Our target was an HPF/RaiA family ribosome-associated protein from Alteromonadaceae, or possibly one domain of it. The site was a stretch of helix, together with the loops and strands beside it.

Here is the target sequence: MDYNITESDFSLSPHQTDIIDTRMGLSLSRFANLIAKCDLTFTNNTQQEPDLPVKCKIHILLHAGHEIEIEDHARELELCFSQAVARAKRSIERHLKHHRGPRLGSSMTTRT

And here is the starting design, a minibinder of 63 residues: SEEEALEEAIRQYSQLIQMVAEQYREAEEEGNEDAMEDLKNLARKKVRAHRRFVRALRRYRNQ

Folding the sequences together gives this model.
């Protein structure tokens, strides 16, 4: 599953890269043909959230033009990413359900 | 050619990873934690191999 780490405040160890690669493979690889772009951002959020210093953002652009953006916070990078990718998976799944429903013609799913 | 061989290996490993992920999802639905752990370890190995092929292709194209 192709993805880009567009920004990272943290140096990623080989172990952390393996975790990210594996989670992307297990969670999102079946959507690889639908995903035009997948960008990951890891931010040190200590100043804003001292108890949850890691922020993870996953930005997904689907070929149909629909965009999904997930942001999560945690104490550790691996947990933050694991939570974020699970939510990204569910967001894609929800988008696919809406494509079968009476709302054909909508290219975006809004979460707010 | 070497480029074509690397491109084919990348495609084959991408398909293999998708097959493993499907089996992992099935194991998850069944609550089969032993199978989930085995499939996670298999996915890790395949994803590492896929990444090495991707890097090798980038090196080939950049020479």

The target's helix offered acidic D18 and D21, then T22, G25 and hydrophobic L26, followed by a loop carrying S29 and R30. The neighboring strands held Y3, N4, I5, K37 and D39. At the start, the binder's A21, Y24, K40 and A43 gathered around L26, while its R48 and R51 paired with the helix's acidic residues.

Every structure and every effect on binding here was computed, not measured. A script chose the substitutions, and each candidate was built from and compared with the best design so far, which I'll call the template.

## Candidate 1: position 43

We began with A to L at position 43, in the binder's second helix. What this did to predicted binding was improve it. Alanine had touched the target's L26, and leucine reached G25 as well. Glycine has no side chain, so it leaves room on a helix surface that a larger hydrophobic group could plausibly fill.

The binder's K40, V47 and H50 also gained contacts with the target's T22, Y3 and M1, respectively, while its I17 and A21 eased away from G25 and L26. Its R25 also drew back from the like charge of R30. This candidate became the template.

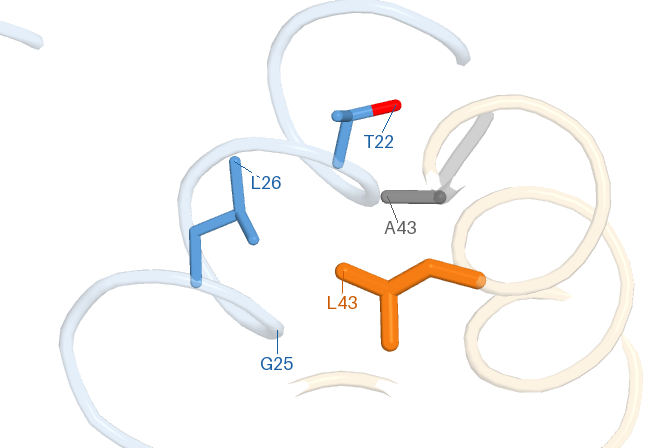
A to L at position 43 beside target T22, G25 and L26, with the old side chain gray, the new one orange and the target's residues blue. The close-ups each come from a single predicted structure, whose polar contacts are dashed; the text counts only contacts that most of the models share.

## Candidate 2: position 44

R to I at position 44 seemed to leave predicted affinity about intact. Both side chains rested against the target's D18, which suggests that a charge was not essential here. The binder's Q18 and A21 picked up contacts with the target's R30 and L26, to no clear benefit, and the template stayed.

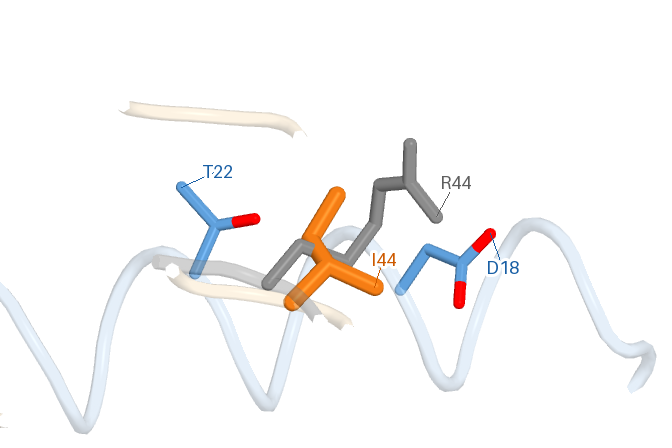
R to I at position 44, with target D18 and T22.

## Candidate 3: positions 17, 24 and 25

Next came I to L at position 17, Y to L at position 24 and R to G at position 25. The short version: much worse predicted binding. No reliable pose emerged. The binder's Y24 had lain against the target's L26, while I17 and R25 only grazed the target. Losing the aromatic ring may have mattered, as may putting flexible glycine in a helix, but this candidate could not separate the causes.

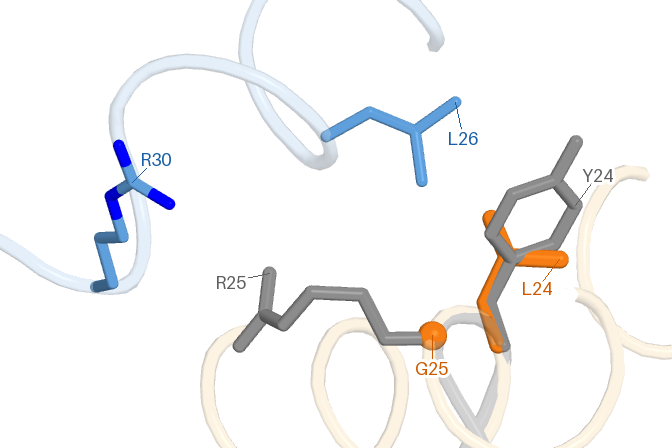
R to G at position 25 and Y to L at position 24, with target L26 and R30.

## Candidate 4: positions 47, 48 and 51

This candidate combined V to R at position 47, R to K at position 48 and R to D at position 51. The computed change in binding was a decrease. In the template, V47 had sat against the target's Y3 and D21, and R48 had brushed D21. R51 had stretched along Y3, N4 and I5 and formed a salt bridge with D21.

The binder now took a different pose, in which none of the new side chains held a steady contact. An aspartate facing D21 would be repelled, though we can't blame that substitution alone.

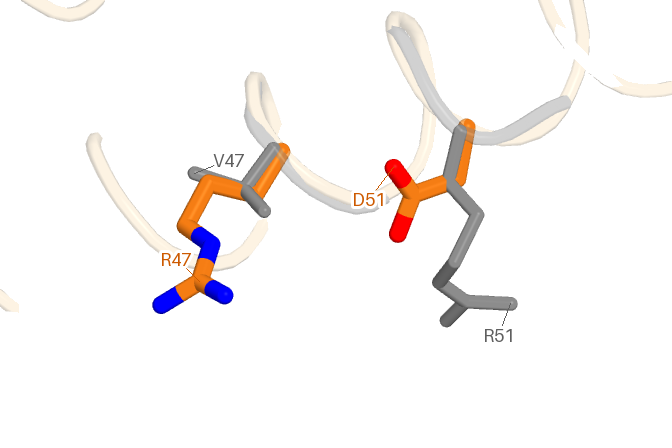
R to D at position 51 and V to R at position 47, with no target residue near enough to draw.

## Candidate 5: position 25

What R to E at position 25 did to predicted binding was reduce it sharply. The binder's arginine had only skimmed the target's L26 and R30. You might expect glutamate to suit a neighbor like R30, yet the variant had no dependable pose. Such light contacts don't explain so large a loss.

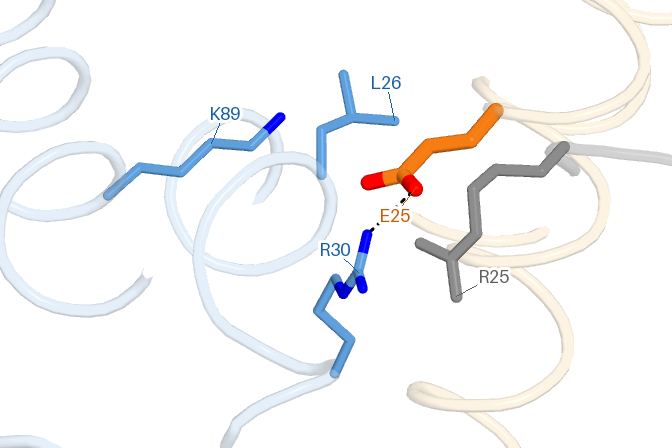
R to E at position 25, with target L26, R30 and K89.

## Candidate 6: position 54

V to Q at position 54 seemed to diminish predicted affinity greatly. Valine had nestled against the target's D2, Y3 and N4, and with glutamine the binder could not be placed with confidence. A longer, polar side chain may have fitted poorly where a compact one had lain close to the strand.

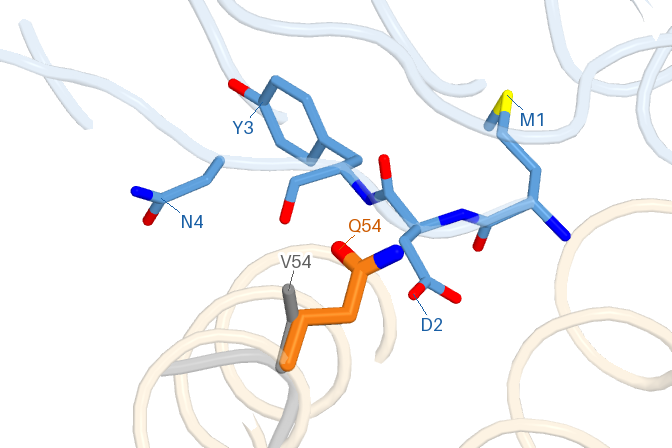
V to Q at position 54, with target M1, D2, Y3 and N4.

## Candidate 7: position 58

The short version for R to M at position 58: binding was predicted to be far weaker. The binder's arginine had formed a salt bridge with the target's D39, and the variant yielded no trustworthy pose. Methionine keeps much of the length but none of the charge, so the charge was probably what counted.

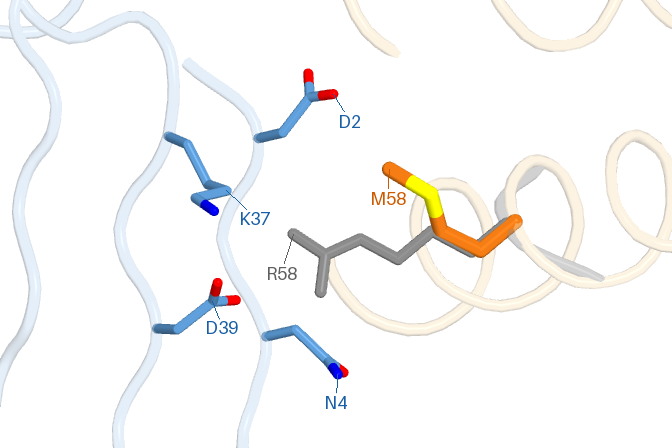
R to M at position 58, with target D2, N4, K37 and D39.

## Candidate 8: position 11

For R to N at position 11, the computed change in binding was essentially none. Neither side chain, on the binder's first helix, made steady contact with the target, so there was presumably little to gain or lose. We kept the template.

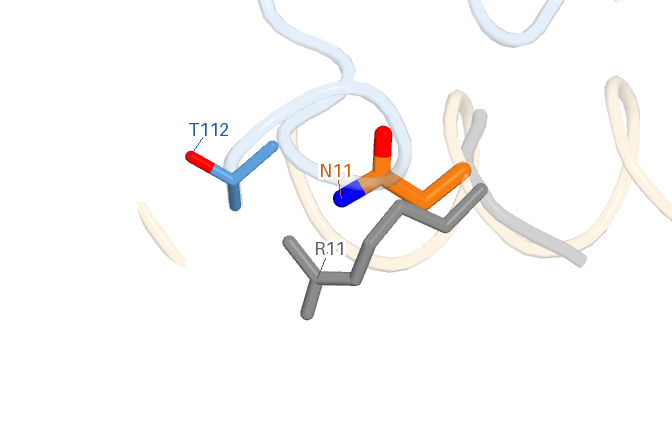
R to N at position 11, with target T112.

## Candidate 9: position 54

What V to I at position 54 did to modelled binding was reduce it. Where valine had touched the target's D2, Y3 and N4, isoleucine kept only D2. The binder's H50 also came off D2 and Y3, and its R51 off N4. Taken with the glutamine result, this suggested a space too tight for side chains larger than valine, even a hydrophobic one.

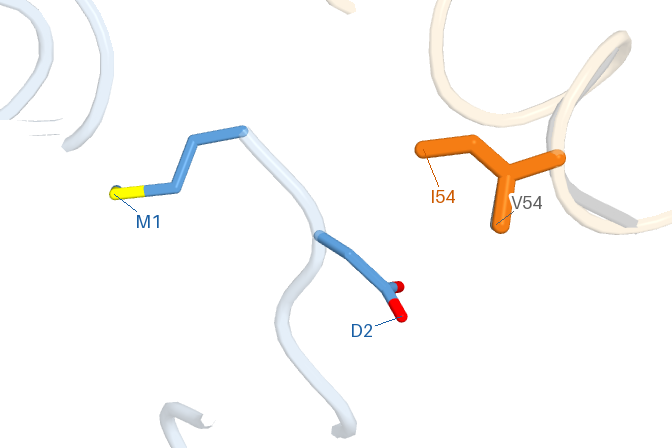
V to I at position 54, with target M1 and D2.

## Candidate 10: position 58

R to H at position 58 seemed to diminish predicted affinity severely. The salt bridge to the target's D39 disappeared, and histidine found no steady partner. The binder's H50 and R51 also lost their hold on D2 and N4. Histidine is shorter and mostly neutral, so both replacements here pointed to a need for a long, positive side chain.

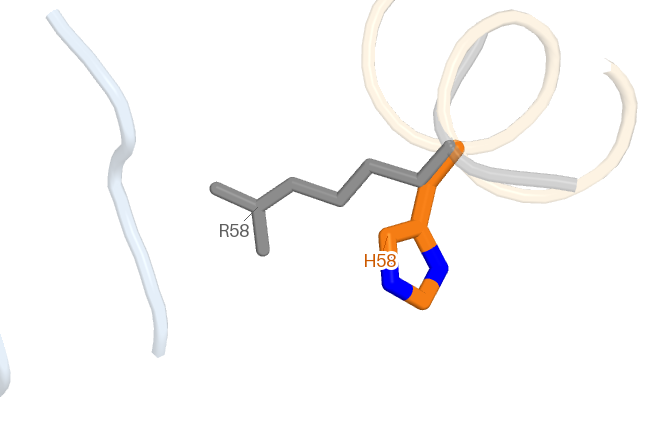
R to H at position 58, with no target residue near enough to draw.

## Candidate 11: position 25

The short version for R to Q at position 25: much poorer modelled binding. As with glutamate, there was no convincing pose, so an added negative charge could not be the whole story. The binder's arginine apparently mattered, but its faint contacts with the target's L26 and R30 didn't show why.

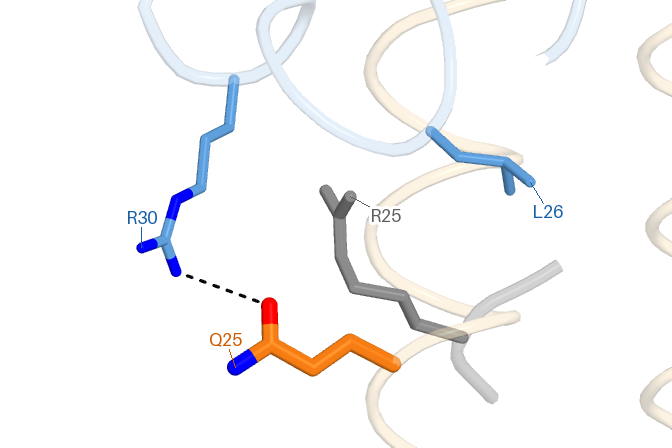
R to Q at position 25, with target L26 and R30.

## Candidate 12: position 55

With R to T at position 55, computed binding went down. Arginine had made a hydrogen bond to the target's N4, and threonine made one too, so the contacts don't account for the decline. Arginine's reach or charge may have contributed something beyond that bond.

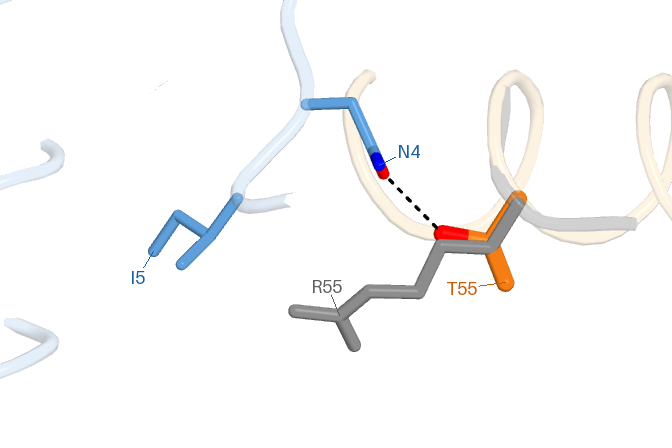
R to T at position 55, with target N4 and I5.

## Candidate 13: positions 18, 40 and 55

Here we had Q to E at position 18, K to E at position 40 and R to M at position 55. What they did to predicted binding was cut it drastically, leaving no reliable pose. The binder's Q18 had rested on the target's S29 and A32, its K40 on T22, and its R55 had bonded to N4. Each substitution made the binder less positive, which could be unfavorable at a site rich in aspartates, but their effects were entangled.

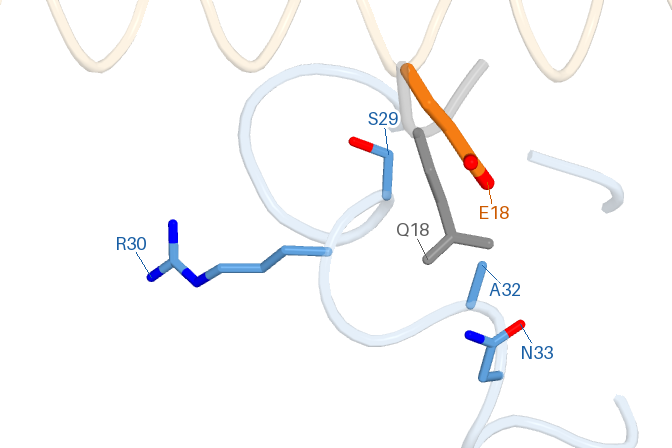
Q to E at position 18, with target S29, R30, A32 and N33.

## Candidate 14: position 55

R to M at position 55, on its own, seemed to weaken predicted affinity greatly. Again the binder had no dependable pose. Methionine cannot donate a side-chain hydrogen bond to the target's N4, which may be why it fared worse than threonine. This substitution alone could account for the previous candidate's loss, leaving the effects of its glutamates unknown.

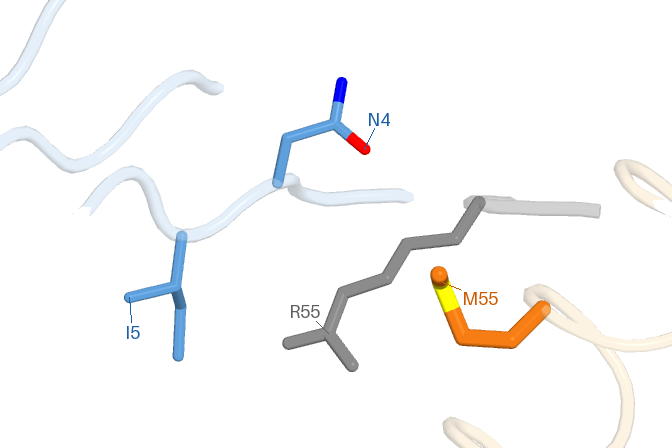
R to M at position 55, with target N4 and I5.

## Candidate 15: position 50

The short version for H to N at position 50: better predicted binding. Histidine had made a hydrogen bond to the backbone of the target's M1 and leaned on D2 and Y3, whereas asparagine merely brushed M1.

Farther along the binder's helix, though, R55 now packed against the target's N4, and R58 gained a salt bridge with D2 and a contact with K37. Removing the ring may have let this end of the helix settle better. This candidate became the template.

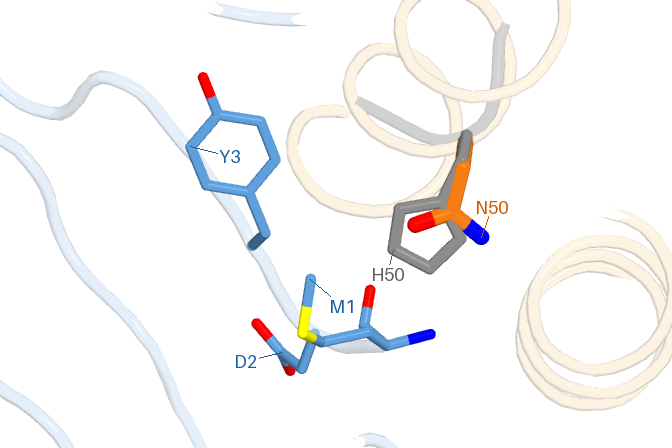
H to N at position 50, with target M1, D2 and Y3.

## Candidate 16: position 21

For A to R at position 21, the computed change in binding was a large decrease. The binder's alanine had lightly touched the target's G25 and S29, and with arginine no credible pose was found. A light contact need not mean spare room, and arginine was probably too bulky so close to the target's helix.

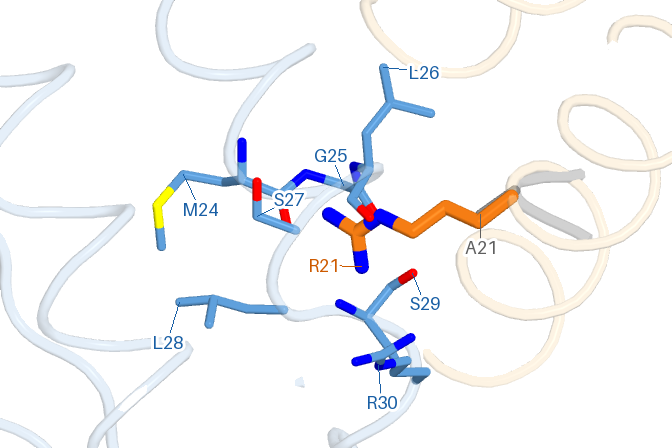
A to R at position 21, with target residues M24 through R30.

## Candidate 17: position 5

What A to R at position 5 did to predicted binding was essentially nothing. Neither residue engaged the target steadily. Extra positive charge away from the interface appeared to bring no benefit, and the template stayed.

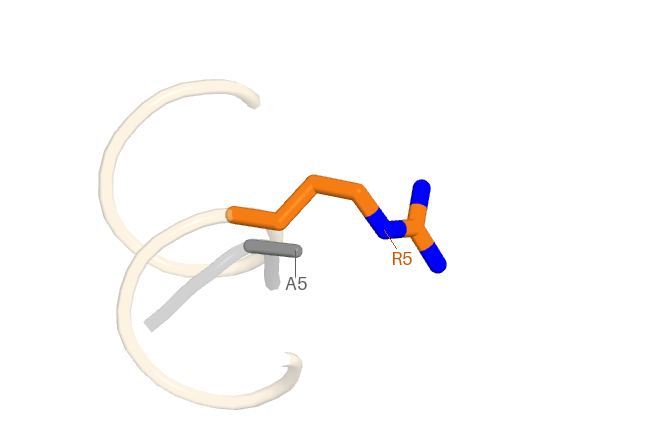
A to R at position 5, with no target residue near enough to draw.

## Candidate 18: positions 12, 17 and 43

Together, Q to K at position 12, I to V at position 17 and L to V at position 43 seemed to enhance predicted affinity. The binder's position 12 remained without a steady contact, position 17 still grazed the target's G25 and S29, and valine at 43 covered G25 and L26 as leucine had. Elsewhere, the binder's R58 lost its packing against the target's K37.

Smaller side chains may have allowed a closer fit, but the contacts don't explain the gain, and no single substitution can take the credit. All were carried into the new template.

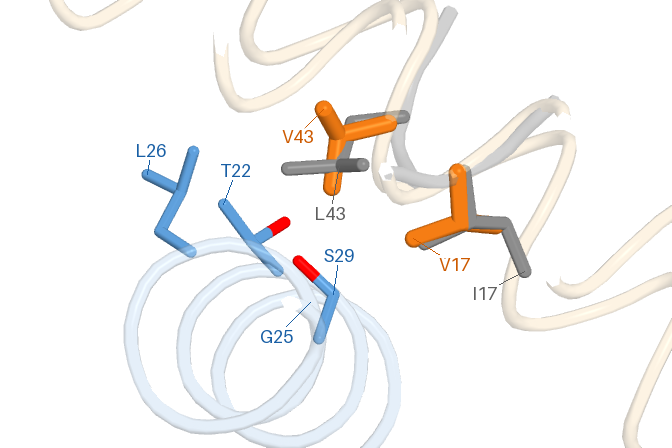
L to V at position 43 and I to V at position 17, with target T22, G25, L26 and S29.

## Candidate 19: position 21

A to R at position 21 came up again, now on the updated template. The short version: binding was expected to be far worse. Alanine had sat just within reach of the target's G25, L26 and S29, and arginine once more left no reliable pose. The smaller neighbors had apparently not made room for it.

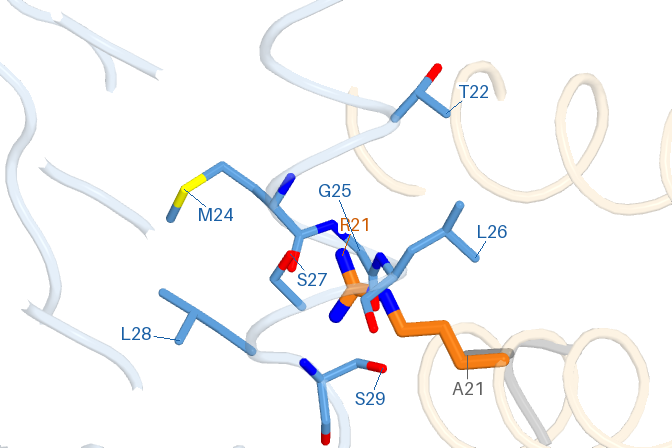
A to R at position 21, with target T22 and M24 through S29.

## What the target asked of a binder

The best design overall was candidate 18, which differed from the start by K12, V17, V43 and N50. It was predicted to bind far better than the starting design, with a confidently modelled interface.

Here is its sequence: SEEEALEEAIRKYSQLVQMVAEQYREAEEEGNEDAMEDLKNLVRKKVRANRRFVRALRRYRNQ

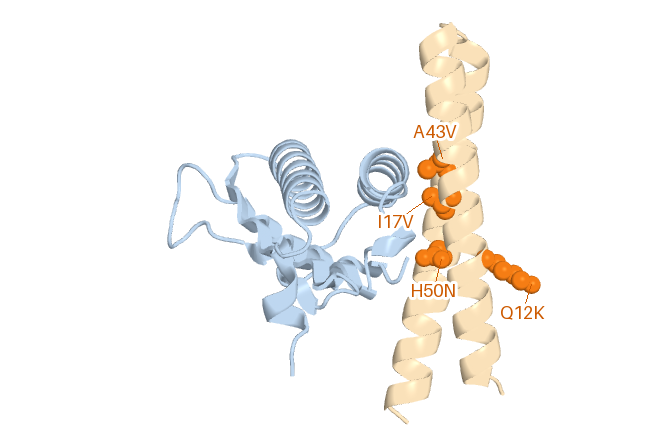
The final complex, with the target pale blue, the binder pale orange and the side chains that differ from the start as orange spheres.

So what did the predictions favor? First, hydrophobic cover for the target's G25 and L26. Binder position 43 did well with leucine or valine, Y24 lay against L26, and position 21 did far better with alanine than arginine. Around this patch, the binder's K40 rested on T22 and its Q18 on S29 and A32, though neither was changed alone.

Second, they favored long, positive side chains facing the target's aspartates. In the final model, the binder's R48 paired with D18, R51 with D21, and R58 with D2 and D39. The evidence was clearest at position 58, since 48 and 51 changed only as part of a group.

Third, they favored compact residues along the target's N-terminal segment, with binder V47 against Y3 and D21, V54 against D2, and asparagine over histidine at position 50.

The predictions argued against adding bulk at binder positions 21 and 54, and against replacing the arginines at 25, 55 and 58, even though the contacts at 25 never revealed its role. Positions 5, 11 and 44 tolerated the substitutions tried there.